Engineer: How does a small helical binder cover a patch where greasy methionine, leucine and tyrosine side chains lie among charged groups? The target is a YheC/D-like ATP-grasp protein from Anaerobranca californiensis.

Target sequence: MLLQKKTEGYSIANKTIDKPIEFSAIEEVVGHIKGFSKGYLVQEFIDNKRVGTNFFDIRIYVQKNLWGRWQVTGGISRIAVNKSFITNLVKKVVDFSEPLKGHYCPKLQVDIIDTLETISLQVANILDEKLGPLGELAVDYCIGLNDQPYIIEVNGKPMKTIAKRLQSPTLYNNLYLRPMEYAYYLAKKNNTP

Starting 63-residue minibinder: METPEEIWEKYKEKLEKAYKENDEEELSAVLKELAEAVKDYDDEFLDEIASKIASSSFLSFSF

Analyst: It has to bury hydrocarbon without stranding charges away from water. All structures and binding effects here are predictions, not laboratory measurements. Swaps refer to the binder, and each trial is compared with the incumbent, the best design so far.

Engineer: Does the Leu31Gln, Lys32Asn variant hold the target more tightly?

Analyst: Seemingly not; its predicted grip loosens greatly. In the binder's second helix, Leu31 rests against target Glu181, while Lys32 grazes target Leu177. The variant has no reliable placement. Losing hydrocarbon may hurt, but neither swap is isolated.

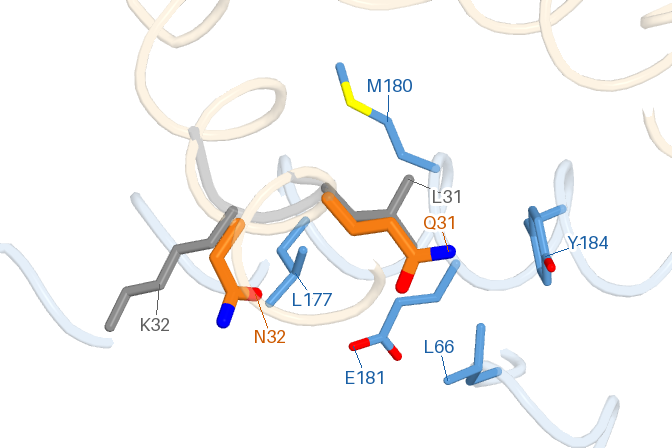
Leu31Gln and Lys32Asn overlaid on the earlier pose, with old side chains gray, new ones orange, and target residues, including Leu177 and Glu181, blue. In every panel, a dashed line is a polar contact in that particular model; the text goes by what most predictions agree on, which may be fewer bonds.

Engineer: True or false: Ile53His with Ala54Leu makes a weaker binder.

Analyst: True, it is predicted to be far weaker. In the third helix, Ile53 meets target Met180, Ala183 and Tyr184, and Ala54 also touches that alanine. No dependable pose emerges; perhaps this patch resists added polarity or bulk.

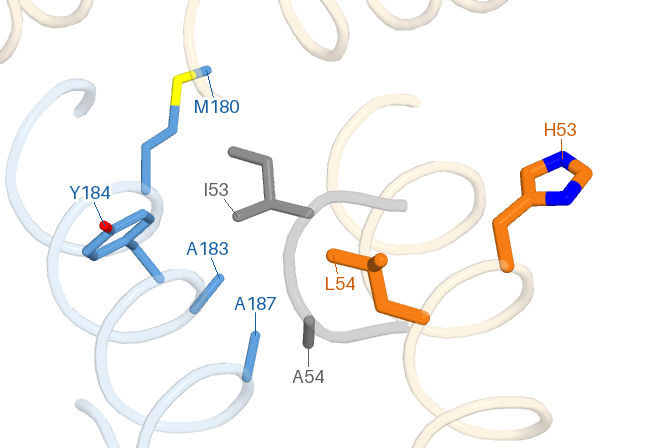
Ile53His and Ala54Leu overlaid on the earlier pose near target Met180, Ala183 and Tyr184.

Engineer: Does Leu31Tyr with Lys39Met give better affinity than the incumbent has?

Analyst: No, much poorer predicted affinity. Besides replacing the leucine, this removes a loop lysine that lies against target Tyr172 and Tyr176 and hydrogen-bonds to target Asn173. The new arrangement is too uncertain to interpret.

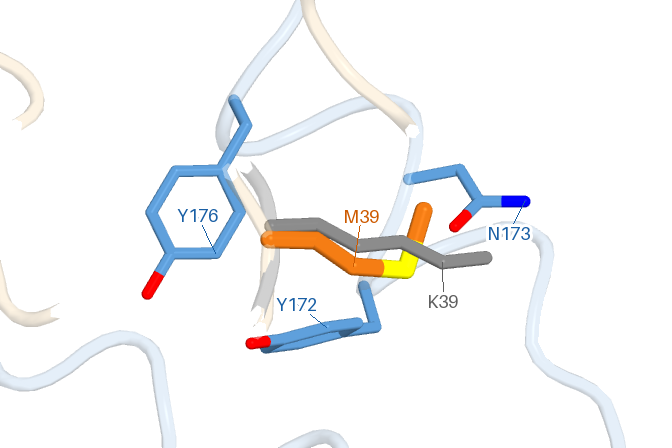
Lys39Met with target Tyr172, Asn173 and Tyr176.

Engineer: Would Leu31Asp with Asp47Lys be a step backward?

Analyst: Yes, modelled binding worsens sharply. Leu31 borders target Glu181, and third-helix Asp47 forms a salt bridge with target Lys157. Both swaps could bring like charges together, though there is no trustworthy pose to confirm it.

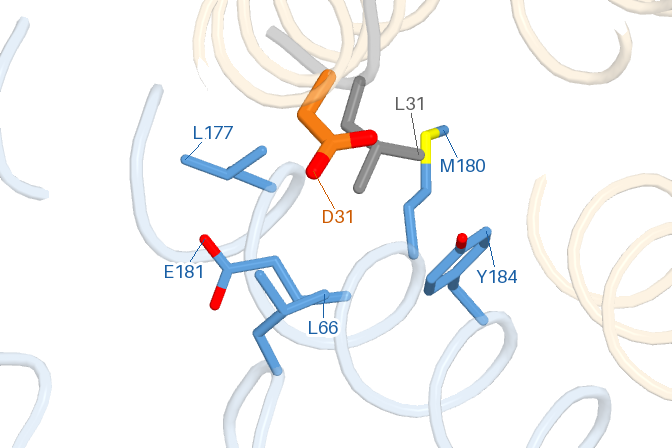
Leu31Asp overlaid on the earlier pose near target Met180, Glu181 and Tyr184.

Engineer: Is binding impaired by Ile53Val with Ser56Ala?

Analyst: Not at all; it is predicted to be enhanced, making this the incumbent. The smaller Val53 keeps target Ala183 and Tyr184 but leaves Met180. Binder loop position 56 has no lasting contact either way, and binder Val38, Tyr41 and Leu46 lose interactions. The contacts don't explain the gain.

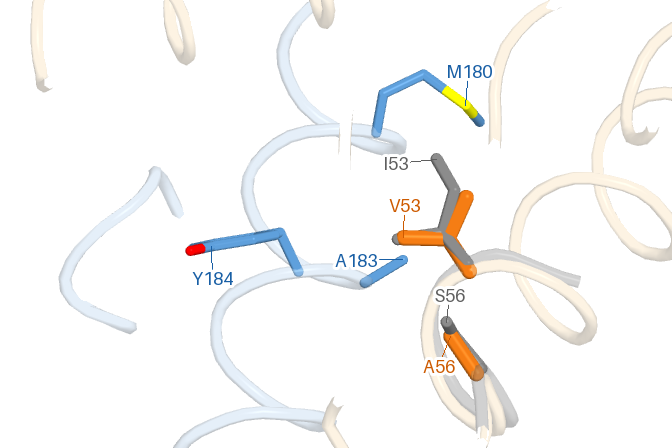
Ile53Val and Ser56Ala with target Met180, Ala183 and Tyr184.

Engineer: Does the Asp40Asn, Leu46Tyr variant hold on more tightly?

Analyst: Seemingly not; its computed grip loosens. Loop residue Asp40 has a salt bridge to target Lys164 and a hydrogen bond to target Tyr172; neutral Asn40 only brushes them. In the third helix, Tyr46 gives up leucine's contact with target Lys160 but reaches target Pro179 and hydrogen-bonds to the backbone of target Tyr176. Those gains may not repay the lost charge pair.

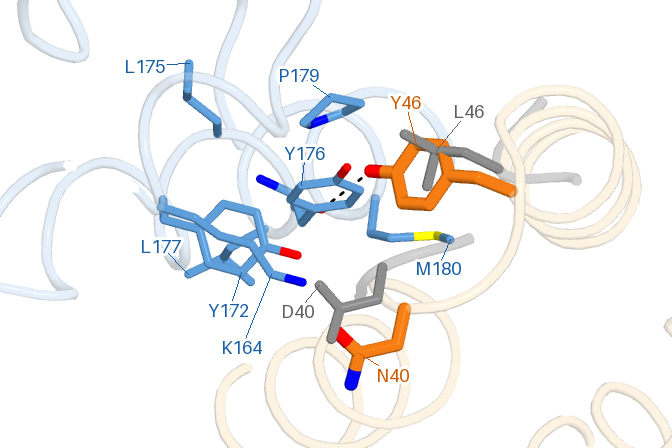
Leu46Tyr and Asp40Asn with target Lys164, Tyr172, Tyr176 and Pro179.

Engineer: True or false: Tyr41Met with Leu46Asp weakens binding.

Analyst: True, predicted binding is much weaker. Loop residue Tyr41 only skims target Tyr176, and Met41 finds no steady partner. Asp46 gains a salt bridge to target Lys160 but loses leucine's contact with target Met180, suggesting that nonpolar coverage matters more here.

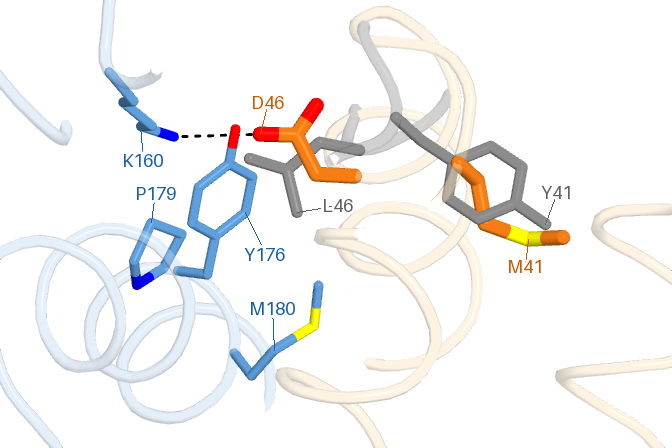
Leu46Asp and Tyr41Met with target Lys160, Tyr176 and Met180.

Engineer: Does Leu31Phe with Phe61Tyr improve on the incumbent's affinity?

Analyst: No, expected affinity is far poorer. The incumbent's Leu31 nestles against target Met180 and Glu181, while Phe61, in the tail, makes a backbone hydrogen bond to target Asn191. The variant cannot be placed reliably. A ring may fit position 31 poorly, though the tail swap could contribute.

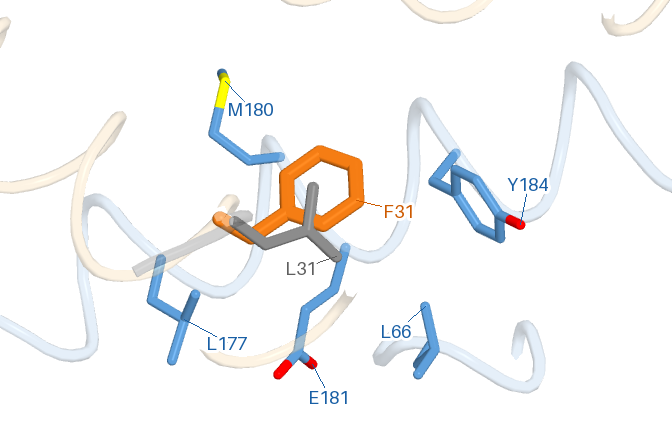
Leu31Phe overlaid on the earlier pose near target Met180, Glu181 and Tyr184.

Engineer: Would Leu46Ile with Phe61Lys be a step backward?

Analyst: Yes, predicted binding worsens. Ile46 keeps target Tyr176 but loses target Lys160 and Met180, and Lys61 drops the backbone bond to target Asn191. Isoleucine branches nearer the backbone than leucine, so shape may matter alongside greasiness.

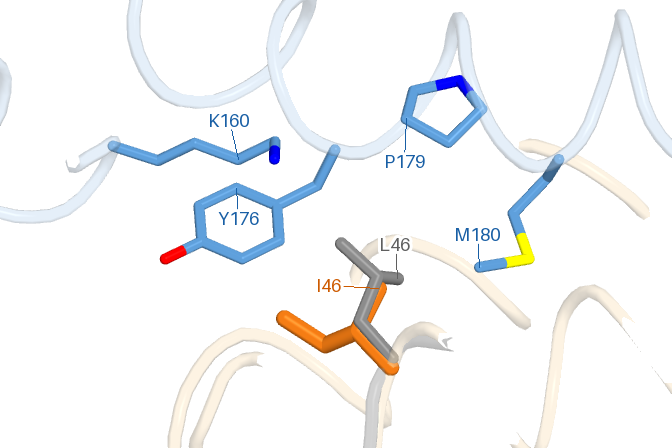
Leu46Ile with target Lys160, Tyr176 and Met180.

Engineer: Is binding impaired by Leu31Trp with Asp40Trp?

Analyst: Yes, severely impaired in the prediction, with no convincing pose. Tryptophan could crowd the space Leu31 fills, and at binder position 40 it cannot replace the salt bridge to target Lys164.

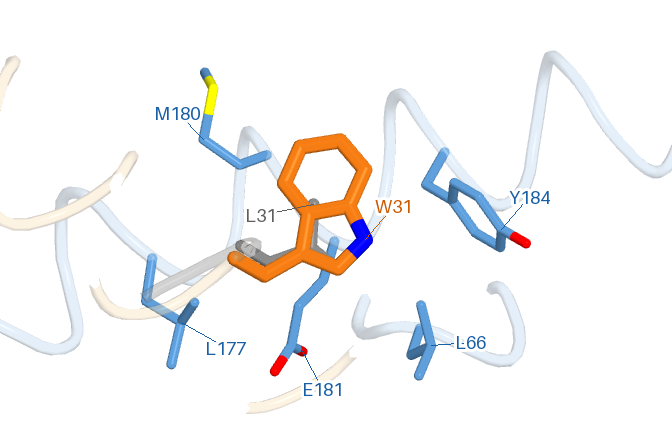
Leu31Trp overlaid on the earlier pose near target Met180, Glu181 and Tyr184.

Engineer: Does the Ala56Thr, Ser57Asp variant hold on more tightly?

Analyst: Seemingly yes, as modelled, and it becomes the incumbent. Neither loop position had a stable contact. Now Thr56 makes a backbone hydrogen bond to target Asn191, which Asp57 grazes, and neighbouring Phe58 engages target Ala187 and Asn191. The pair may help the loop settle against the target.

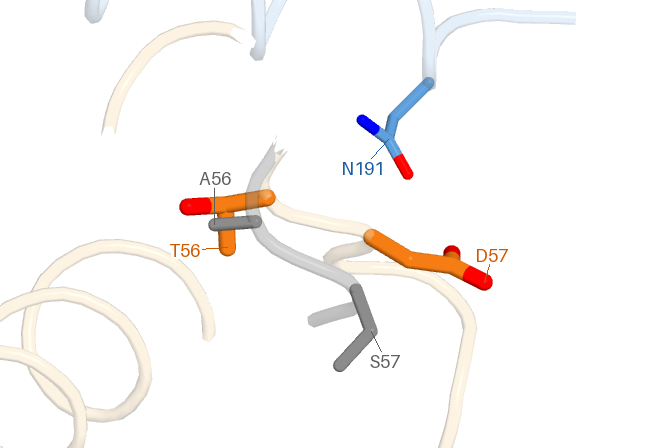
Ala56Thr and Ser57Asp with target Asn191.

Engineer: True or false: Ala35Lys with Ile49Ala makes a weaker binder.

Analyst: True, far weaker by prediction. Second-helix Ala35 tucks against target Tyr176 and Leu177, and third-helix Ile49 against target Met180. The variant's placement is unresolved; lysine may be too long and charged, while alanine may leave a cavity.

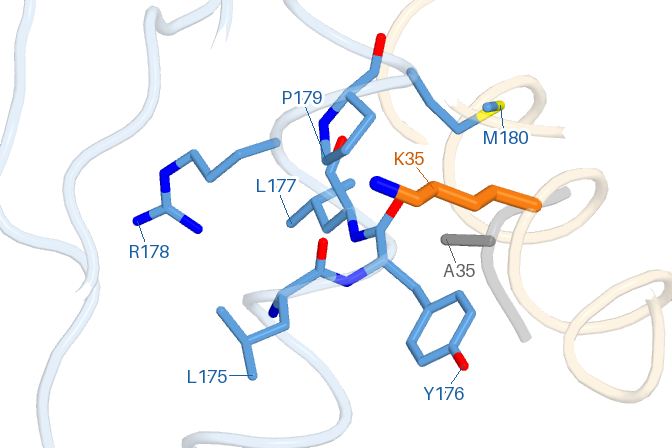
Ala35Lys overlaid on the earlier pose near target Tyr176, Leu177 and Met180.

Engineer: Does Thr56Arg with Leu59His give better affinity than the incumbent has?

Analyst: No, poorer computed affinity. Arg56 keeps the backbone bond to target Asn191, and His59 still bonds there while reaching target Thr192. But binder Phe58 loses that asparagine, and binder Leu15 loses target Tyr184. These losses may outweigh the gains, which include hydrogen bonds from binder Asp40 to target Tyr172.

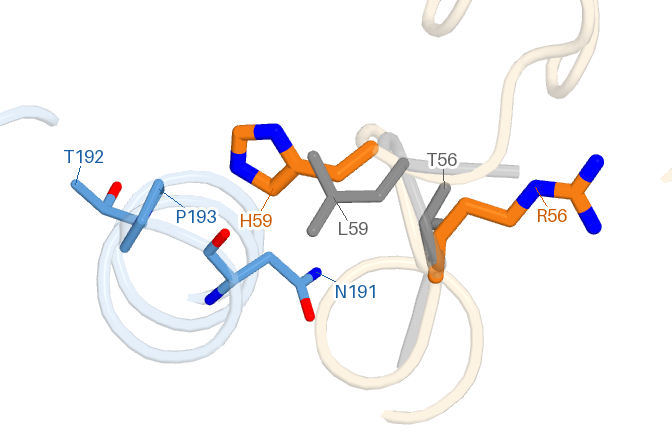
Leu59His and Thr56Arg with target Asn191, Thr192 and Pro193.

Engineer: Would Ile49Val with Phe58Tyr be a step backward?

Analyst: No, a predicted step forward, and both swaps join the incumbent. Val49 still touches target Met180. Tyr58 keeps target Ala187 but leaves target Tyr184 and Asn191. Binder Thr56 loses its backbone bond, while binder Tyr19 gains a hydrogen bond to target Asn191 and binder Asp40 bonds to target Tyr172. The benefit may come from this wider adjustment; neither swap earns sole credit.

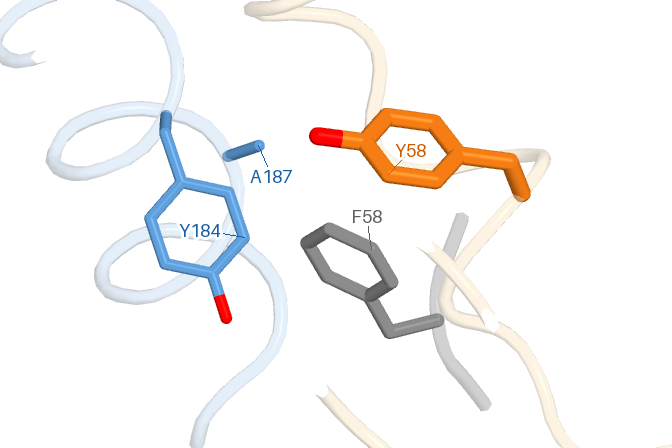
Phe58Tyr near target Tyr184 and Ala187, with the old binder overlaid on the new pose.

Engineer: Is binding impaired by Lys39Gln with Asp40Val?

Analyst: Yes, predicted binding is greatly impaired. Gln39 preserves lysine's contacts with target Tyr172, Asn173 and Tyr176. Val40 loses the salt bridge to target Lys164 and the hydrogen bonds to target Tyr172, making it the likelier cause.

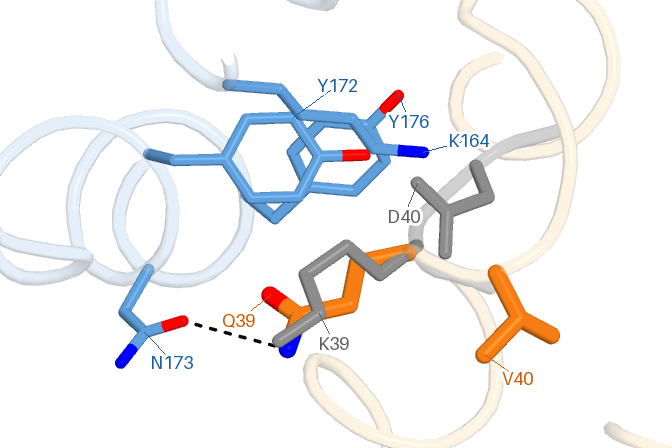
Lys39Gln and Asp40Val with target Lys164, Tyr172, Asn173 and Tyr176.

Engineer: Which design comes out best overall?

Analyst: The one carrying Ile49Val, Ile53Val, Ser56Thr, Ser57Asp and Phe58Tyr. It is predicted to bind far better than the start, with a confidently modelled interface.

Final sequence: METPEEIWEKYKEKLEKAYKENDEEELSAVLKELAEAVKDYDDEFLDEVASKVASTDYLSFSF

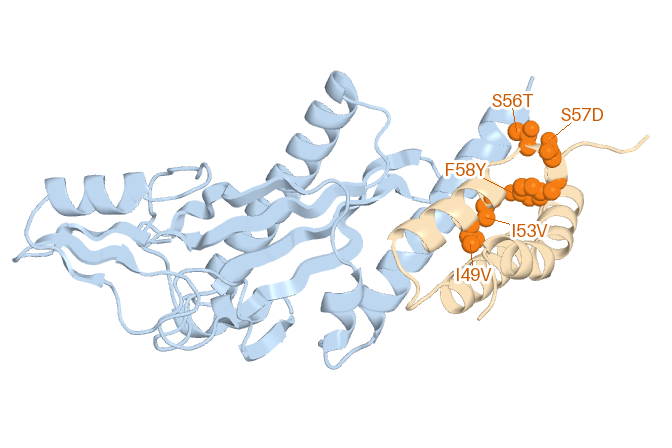
The final complex, with the target pale blue, the binder pale orange and side chains that differ from the start as orange spheres.

Engineer: What does this target want from a binder?

Analyst: The predictions favor compact nonpolar side chains along the target helix from Tyr176 to Tyr184. On the binder, that means leucines at 27, 31, 34 and 46, alanines at 35 and 54, and valines at 49 and 53. At one edge, binder Asp40 and Asp43 pair with target Lys164 and Lys160, and binder Lys39 lies against target Tyr172 and Tyr176. At the other, binder Tyr19, Thr56, Tyr58 and Leu59 gather around target Ala187 and Asn191.

They disfavor polar or aromatic replacements for Leu31, replacing Leu46, removing Asp40's charge, and enlarging Ala35 or Ala54. Since every trial pairs two swaps, these single-position preferences remain inferences.